# Fitting an antibody to an HMA domain-containing protein

The starting design is an antibody Fv whose heavy chain (HC) and light chain (LC) sit against the helices and neighbouring loops of its target, an HMA domain-containing protein.

Target: MEHIEIRIDGMSCGGCVASVTRALQAVDGVKTVSVTLDPPQARVDFDAADTDAAEIERAVEDAGYDVIR

Starting design: VH: EVQLVQSGAEVKKPGASVKVSCKASGYDFTSHTMHWVRQAPGQGLEWIGGIIPKTGFTFYRRKFQGRVTMTADTSTSTVYMELSSLRSEDTAVYYCARFSVTRVRSYSYWGQGTLVTVSS VL: DVQVTQSPSSLSASVGDRVTITCRSSQSVPQSGGRPRLSWYLHKPGKAPQLLIYEASSRASGVPDRFSGSGSGTDFTLTISSLQPEDFATYYCQQYQIFSSTFGQGTKVEIK

Here is the predicted structure of the unmutated complex.
């Protein structure tokens, strides 16, 4: 079980939180997702056998938001 | 080994509803999305929608919005698709397929298909 | 809505022939890690579809080398370099966007 915290640019509303949450929940092997506005970030627990940090970051980008590294 | 086993063929009259099941085994049922795809006689593959089993969140092709309902039962590792207000053009083989969002972004595992026939 | 169109709709070929099937999307196909979210499937009557190619050019596990995919943007190609008896089937391209999936209308490859 791995954990990642992803800082997200351009996320400013409750609808944004829901969109990012749904996108991350769809990723293979993602177990828990917590998305917040303050700070604007996603906390994700995942099974490294099914996915990795890069794929999870791509899911945030696929939802229309920028990942801050 | 991943297996998706669907319920048997159904014959329905126009205006009725059908509920097709898809039982998953060989993987963590809550770790992947499940999608439904159909093929009418002489036609191509048509995507219907999908579900995130862990949360119950569903997403449907606009054409089916309002007529389709997908549900998941994590205790039995089973996804259901119900299509209401059936018409003759809904006659098709209905497939469940496990979608991989990572790496392949495609449907690697499919159920055997369920023939639904709508006739008067 | 994204539309995906295959060409040709059908073709007749002999064992050993080189077959080329194209897939055109109405919008540029999204990429992940620089690779397009476009897949190819083989489908025979009475069987479930089988994944052949993902990310435009990557062969799925167990798929023979005679199958290859290419393309970017809106235009994609599946090539079968030397058609075998088991390759007579209908082929579908499929484009993925988050919470949405679109199949082409299919290309039927028949024995001449």
């Amino acid at each position: 079980m791995e954990h990642i915290e992803i800082r997200i640019d351009g996320m400013s509303c409750g609808g944004c939180v829901a969109s990012v949450t749904r996108a991350l929940q769809a990723v293979d092997g993602v177990k828990t997702v917590s998305v917040t506005l303050d700070p604007p970030q996603a906390r994700v627990d995942f099974d490294a056998a099914d996915t990795d940090a890069a794929e999870i970051e791509r899911a945030v980008e696929d939802a229309g938001y920028d990942v801050i590294r | 080994e991943v297996q998706l086993v669907q319920s048997g063929a159904e014959v329905k009259k126009p205006g009725a509803s059908v509920k097709v099941s898809c039982k998953a085994s060989g993987y963590d049922f809550t770790s992947h999305t499940m999608h439904w795809v159909r093929q009418a006689p002489g036609q191509g593959l048509e995507w219907i929608g999908g579900i995130i089993p862990k949360t119950g969140f569903t997403f449907y092709r606009r054409k089916f919005q309002g007529r389709v309902t997908m549900t998941a039962d994590t205790s039995t590792s089973t996804v259901y698709m119900e299509l209401s207000s059936l018409r003759s053009e809904d006659t098709a083989v209905y497939y469940c397929a496990r979608f991989s969002v990572t790496r392949v972004r495609s449907y690697s595992y499919w159920g055997q298909g369920t023939l639904v026939t709508v006739s008067s | 809505d994204v539309q995906v169109t295959q060409s040709p709709s059908s073709l007749s070929a002999s064992v050993g022939d080189r077959v080329t099937i194209t897939c055109r999307s109405s919008q540029s196909v999204p990429q992940s890690g620089g690779r397009p979210r476009l897949s190819w499937y083989l489908h025979k009557p009475g069987k479930a579809p089988q994944l052949l190619i993902y990310e435009a050019s990557s062969r799925a596990s167990g798929v023979p080398d005679r199958f290859s995919g290419s393309g970017s943007g809106t235009d994609f190609t599946l090539t079968i370099s030397s058609l075998q008896p088991e390759d007579f089937a209908t082929y579908y391209c499929q484009q993925y966007q988050i919470f949405s999936s679109t199949f082409g209308q299919g290309t039927k490859v028949e024995i001449k």

Every structure and change in binding here comes from prediction, not measurement. Numbering runs sequentially along each chain, without an antibody numbering scheme.

HC loops CDR-H1 and CDR-H3 meet the target loop around Asp28, while CDR-H2 rests on the helix bearing target Arg22, Gln25 and Ala26. The LC touches that helix too and reaches target Asp62. Each trial modifies the current lead, the best design so far, and is judged against it.

## The heavy-chain loops

Q: HC Lys54 hydrogen-bonds to the backbone of target Lys31. Is K54R an upgrade?

A: Yes, a predicted upgrade, and it becomes the current lead. Arginine bonds to the backbone of target Val30 and lies against target Lys31, while LC Ser32 gains a hydrogen bond to target Asp62. Arginine's broad, hydrogen-donating tip may outweigh the nearby like charge.

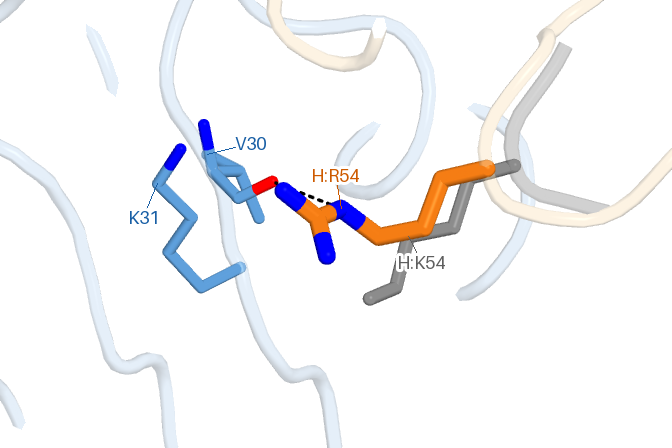
HC K54R beside target Val30 and Lys31, with the old side chain gray, the new one orange and target residues blue. Only one of the repeated predictions is pictured each time, with dashes for its possible hydrogen bonds; the discussion ignores those that don't recur across predictions.

Q: HC Ser31 bonds backbone to backbone with target Gly29. HC Arg103 bonds to target Asp50's backbone and forms a salt bridge with target Asp52. Do S31K and R103Y together make a better or a worse binder?

A: A far worse binder, by prediction. No reliable pose emerges, so contacts cannot show which replacement is responsible.

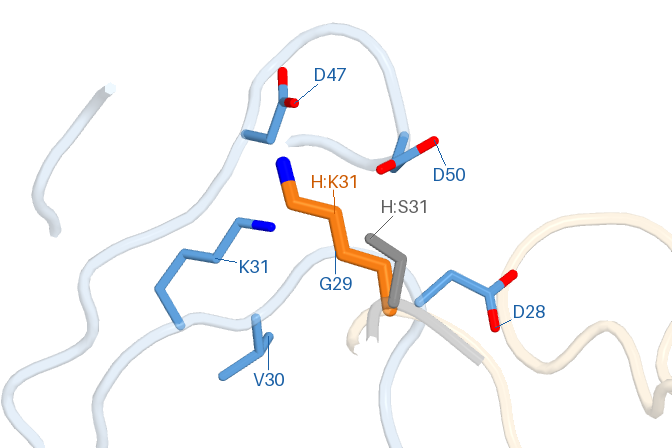
HC S31K, overlaid on the earlier pose, near target Gly29 and Lys31.

Q: HC Thr33 rests on target Ala26, and HC Ser100 hydrogen-bonds to target Asp28. What do T33A and S100R do to complex formation?

A: It is predicted to be strongly disfavoured. The binder's placement is uncertain; lost packing or crowding by arginine could each contribute.

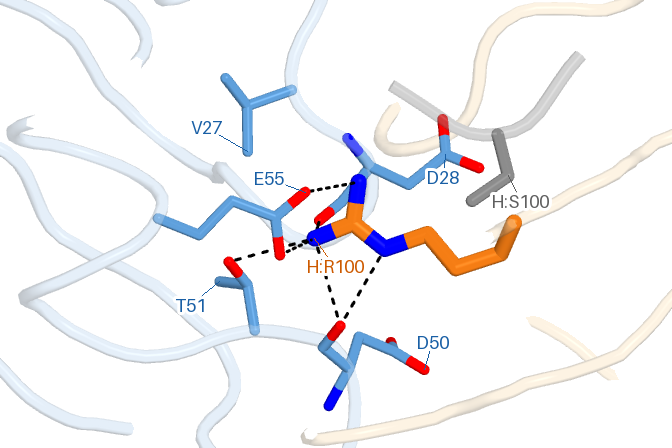
HC S100R near target Asp28, Asp50 and Glu55.

Q: HC Arg54 touches target Val30 and Lys31. HC Val101 packs against target Val27 and bonds through its backbone to target Asp28. Is R54E with V101R an upgrade?

A: No, a large predicted downgrade, with no dependable pose to explain it. Glutamate might seem a natural partner for target Lys31, but this pair cannot reveal its separate effect.

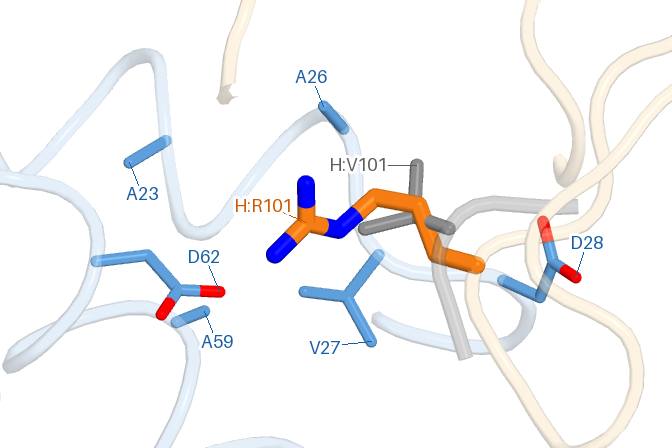
HC V101R near target Ala26, Val27 and Asp28.

Q: HC Ser31 holds target Gly29 through its backbone. Does S31W alone make a better or a worse binder?

A: A much worse one is expected. The model finds no settled arrangement, perhaps because tryptophan cannot fit where the backbones approach so closely.

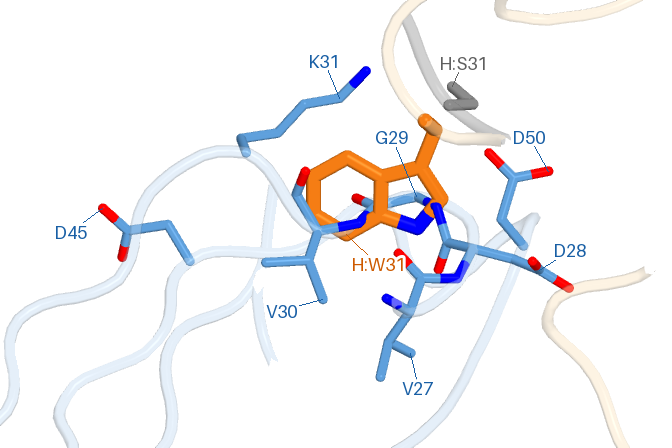
HC S31W, overlaid on the earlier pose, near target Gly29 and Lys31.

Q: HC Thr55 leans on target Gln25. Can you predict how T55V affects complex formation?

A: Complex formation is predicted to be favoured, and T55V joins the current lead. Valine keeps the same contact. It resembles threonine with a methyl in place of the hydroxyl, which probably suits a position used for packing.

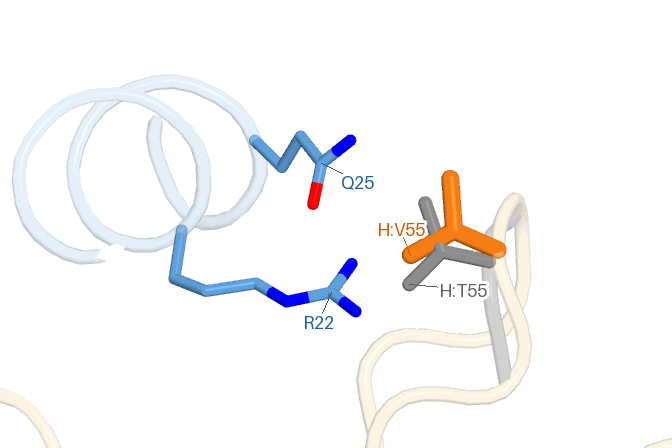
HC T55V beside target Arg22 and Gln25.

## Around the target's acidic residues

Q: HC Arg103 now bonds to target Ala49's backbone and lies against target Asp50. Is R103N an upgrade?

A: No, a steep computed downgrade, without a trustworthy pose. Shorter, neutral asparagine probably lacks the reach and charge that suit this acidic loop.

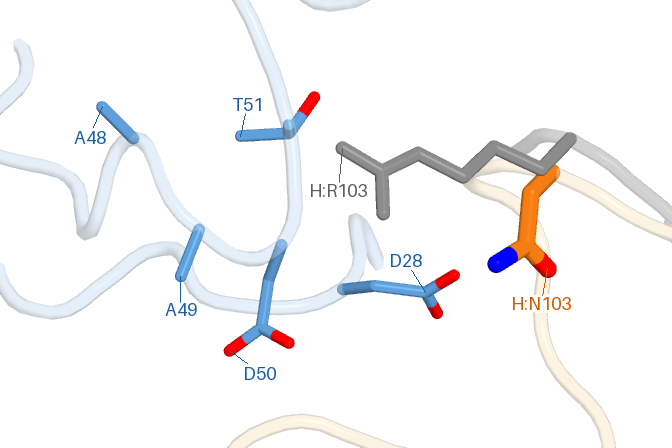
HC R103N, overlaid on the earlier pose, near target Ala49 and Asp50.

Q: LC Ser32, in CDR-L1, hydrogen-bonds to target Asp62. Could you assess whether S32R makes a better or a worse binder?

A: A far worse binder is predicted. Arginine instead touches target Glu61 and bonds to its backbone, while CDR-H3 gains contacts with target Val27 and Asp50. Serine's short link may matter more than these additions.

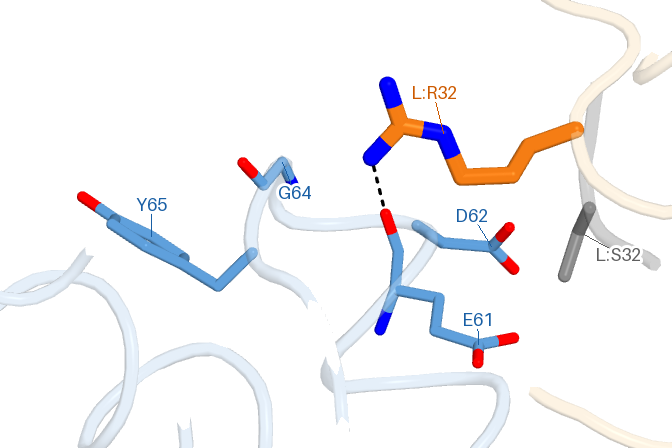
LC S32R near target Glu61 and Asp62, with the old binder overlaid on the new pose.

Q: HC His32 sits against target Asp28 and hydrogen-bonds to it. How does H32R affect complex formation?

A: It is predicted to be heavily disfavoured, and the pose is unresolved. Despite its complementary charge, arginine may fit poorly where a compact ring sat.

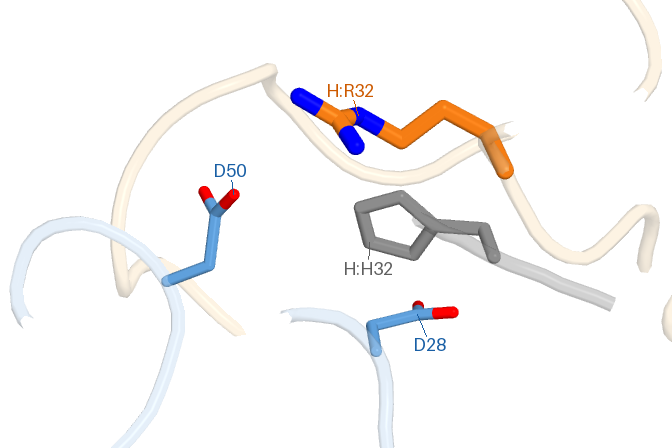
HC H32R near target Asp28 and Asp50.

Q: HC Thr102 bonds to target Asp28 through both backbone and side chain, and packs against it and target Glu55. Is T102A an upgrade?

A: No, more of a predicted sidegrade, so the current lead stays. Alanine preserves the backbone bond and the packing, suggesting that the hydroxyl is dispensable.

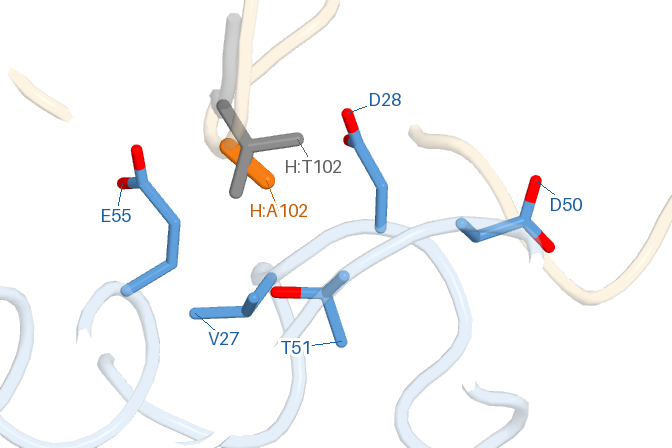
HC T102A beside target Asp28 and Glu55.

Q: HC Ser31 now hydrogen-bonds to target Lys31 as well as Gly29. Does S31R give a better or a worse binder?

A: A far worse one, as modelled. Arginine keeps the backbone bond and forms salt bridges with target Asp47 and Asp50. However, it presses against the positive target Lys31, which loses its salt bridge to HC Asp28. Crowding and repulsion may cost more than the new pairings return.

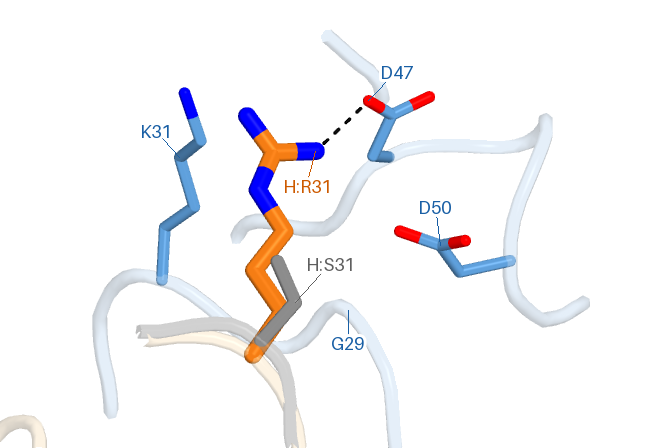
HC S31R among target Gly29, Lys31, Asp47 and Asp50.

Q: HC Asp28 pairs with target Lys31, and HC Thr102 contacts target Asp28 and Glu55. What do HC D28A and T102S do to complex formation?

A: They are predicted to leave it about unchanged, and neither is kept. Alanine makes no lasting contact, while serine retains the backbone bond and packing and bonds to target Thr51. The salt bridge looks expendable, unless serine compensates for it.

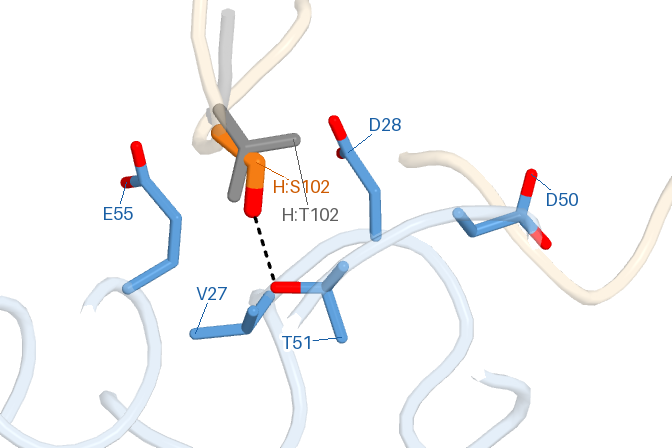
HC T102S beside target Asp28, Thr51 and Glu55.

Q: LC Arg37 lies against target Asp62 in a salt bridge. Is R37S an upgrade?

A: No, a computed sidegrade, and it is not carried forward. Serine loses steady contact, but HC Thr102 gains a hydrogen bond to target Thr51, as does LC Ser32 to target Arg58, possibly offsetting the loss.

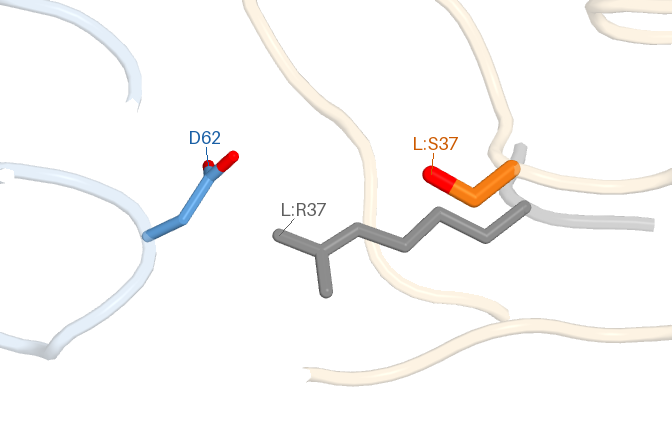
LC R37S near target Asp62.

Q: HC Thr102 nestles against target Asp28 and Glu55. Would T102K make a better or a worse binder?

A: A much worse binder is predicted, with no clear placement. Since alanine and serine are tolerated, the likely problem is lysine's length, even among acidic neighbours.

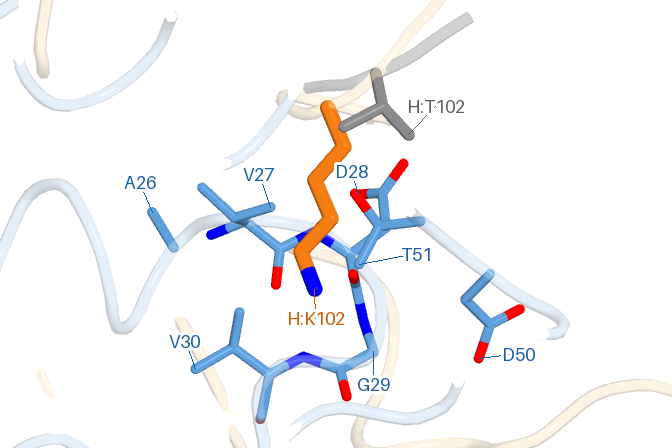
HC T102K, overlaid on the earlier pose, near target Asp28, Asp50 and Thr51.

## The target's helices and adjoining loops

Q: HC Val101 touches target Ala26 and Val27 and bonds through its backbone to target Asp28. LC Ser32 bonds to target Asp62. How do HC V101H and LC S32Y affect complex formation?

A: It is predicted to be disfavoured. Histidine keeps the backbone bond but loses target Val27. Tyrosine bonds to target Arg58 and lies against target Asp62, where LC Arg37 no longer packs. Either disturbance could be responsible.

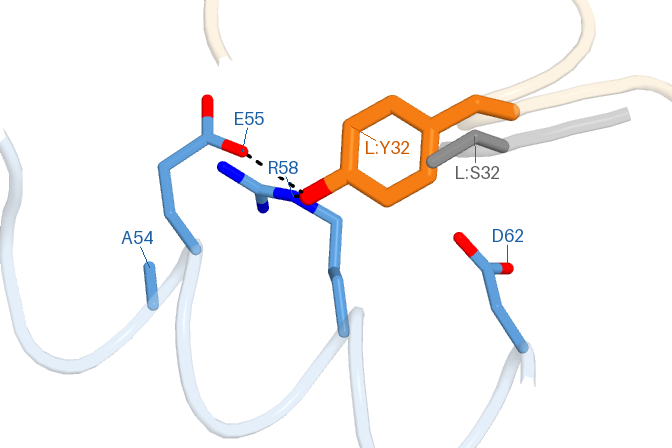
LC S32Y beside target Arg58 and Asp62.

Q: HC His32 and HC Ser100 both hydrogen-bond to target Asp28. Is H32F with S100N an upgrade?

A: Yes, a predicted upgrade, and both enter the current lead. Phenylalanine spans target Asp28 and Asp50, asparagine only grazes target Asp28, and HC Ser31 gains a bond to target Asp50. Better packing may repay the lost hydrogen bonds, though neither replacement can be credited alone.

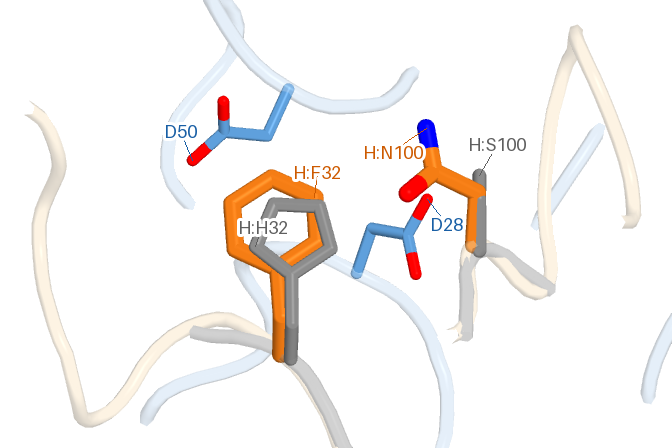
HC H32F and S100N beside target Asp28 and Asp50.

Q: HC Arg105 forms a salt bridge with target Glu55, close to target Arg58. LC Phe99 covers target Arg22 and Ala26. Do HC R105H and LC F99N make a better or a worse binder?

A: A far worse one is expected. Neither new residue holds a steady contact, and CDR-H3 loses bonds to the backbone of target Ala49 and Asp50. The missing charge, the missing ring or both may be the cause.

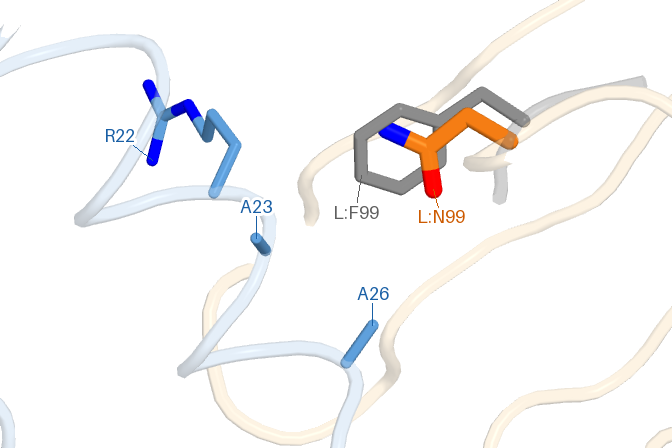
LC F99N near target Arg22, Ala23 and Ala26.

Q: HC Ser31 now bonds to target Gly29, Lys31 and Asp50. What do you predict for complex formation with S31I?

A: It is computed to be strongly disfavoured. Isoleucine keeps the backbone bond and packs against target Gly29 and Lys31, but the side-chain hydrogen bonds vanish, as does HC Thr102's bond to target Asp50. Again, a small polar residue seems to fit best.

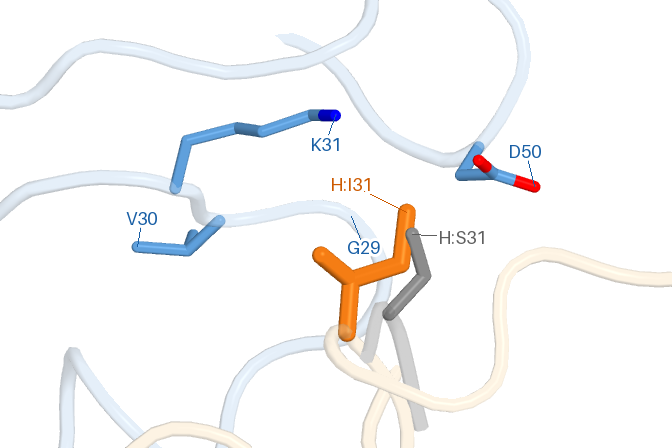
HC S31I beside target Gly29, Lys31 and Asp50.

## The whole interface

The best design carries HC H32F, K54R, T55V and S100N. It is predicted to bind far better than the start, and its interface is modelled with confidence.

Final design: VH: EVQLVQSGAEVKKPGASVKVSCKASGYDFTSFTMHWVRQAPGQGLEWIGGIIPRVGFTFYRRKFQGRVTMTADTSTSTVYMELSSLRSEDTAVYYCARFNVTRVRSYSYWGQGTLVTVSS VL: DVQVTQSPSSLSASVGDRVTITCRSSQSVPQSGGRPRLSWYLHKPGKAPQLLIYEASSRASGVPDRFSGSGSGTDFTLTISSLQPEDFATYYCQQYQIFSSTFGQGTKVEIK

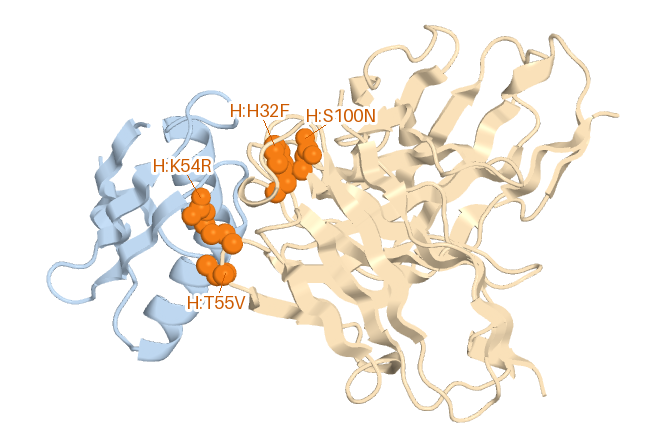
The final complex, with the target pale blue, the binder pale orange and side chains that differ from the start as orange spheres.

The predictions favour a close fit to target Asp28 and Gly29, held by backbone hydrogen bonds from HC Ser31, Val101 and Thr102. They prefer serine at HC position 31, a small side chain at HC 102, and a ring at HC 32, with phenylalanine alongside HC Asn100 doing best. Around this core they favour HC Arg54 by target Lys31, nonpolar HC Val55 on target Gln25, long, positive HC Arg103 at the acidic loop, and small LC Ser32 by target Asp62.

HC Val101, HC Arg105 and LC Phe99 look worth keeping, although that evidence comes from paired replacements. The salt bridges from HC Asp28 and LC Arg37 appear more negotiable. Above all, the predictions argue against bulk at the small positions, and against adding arginine or lysine merely because the nearby target surface is acidic.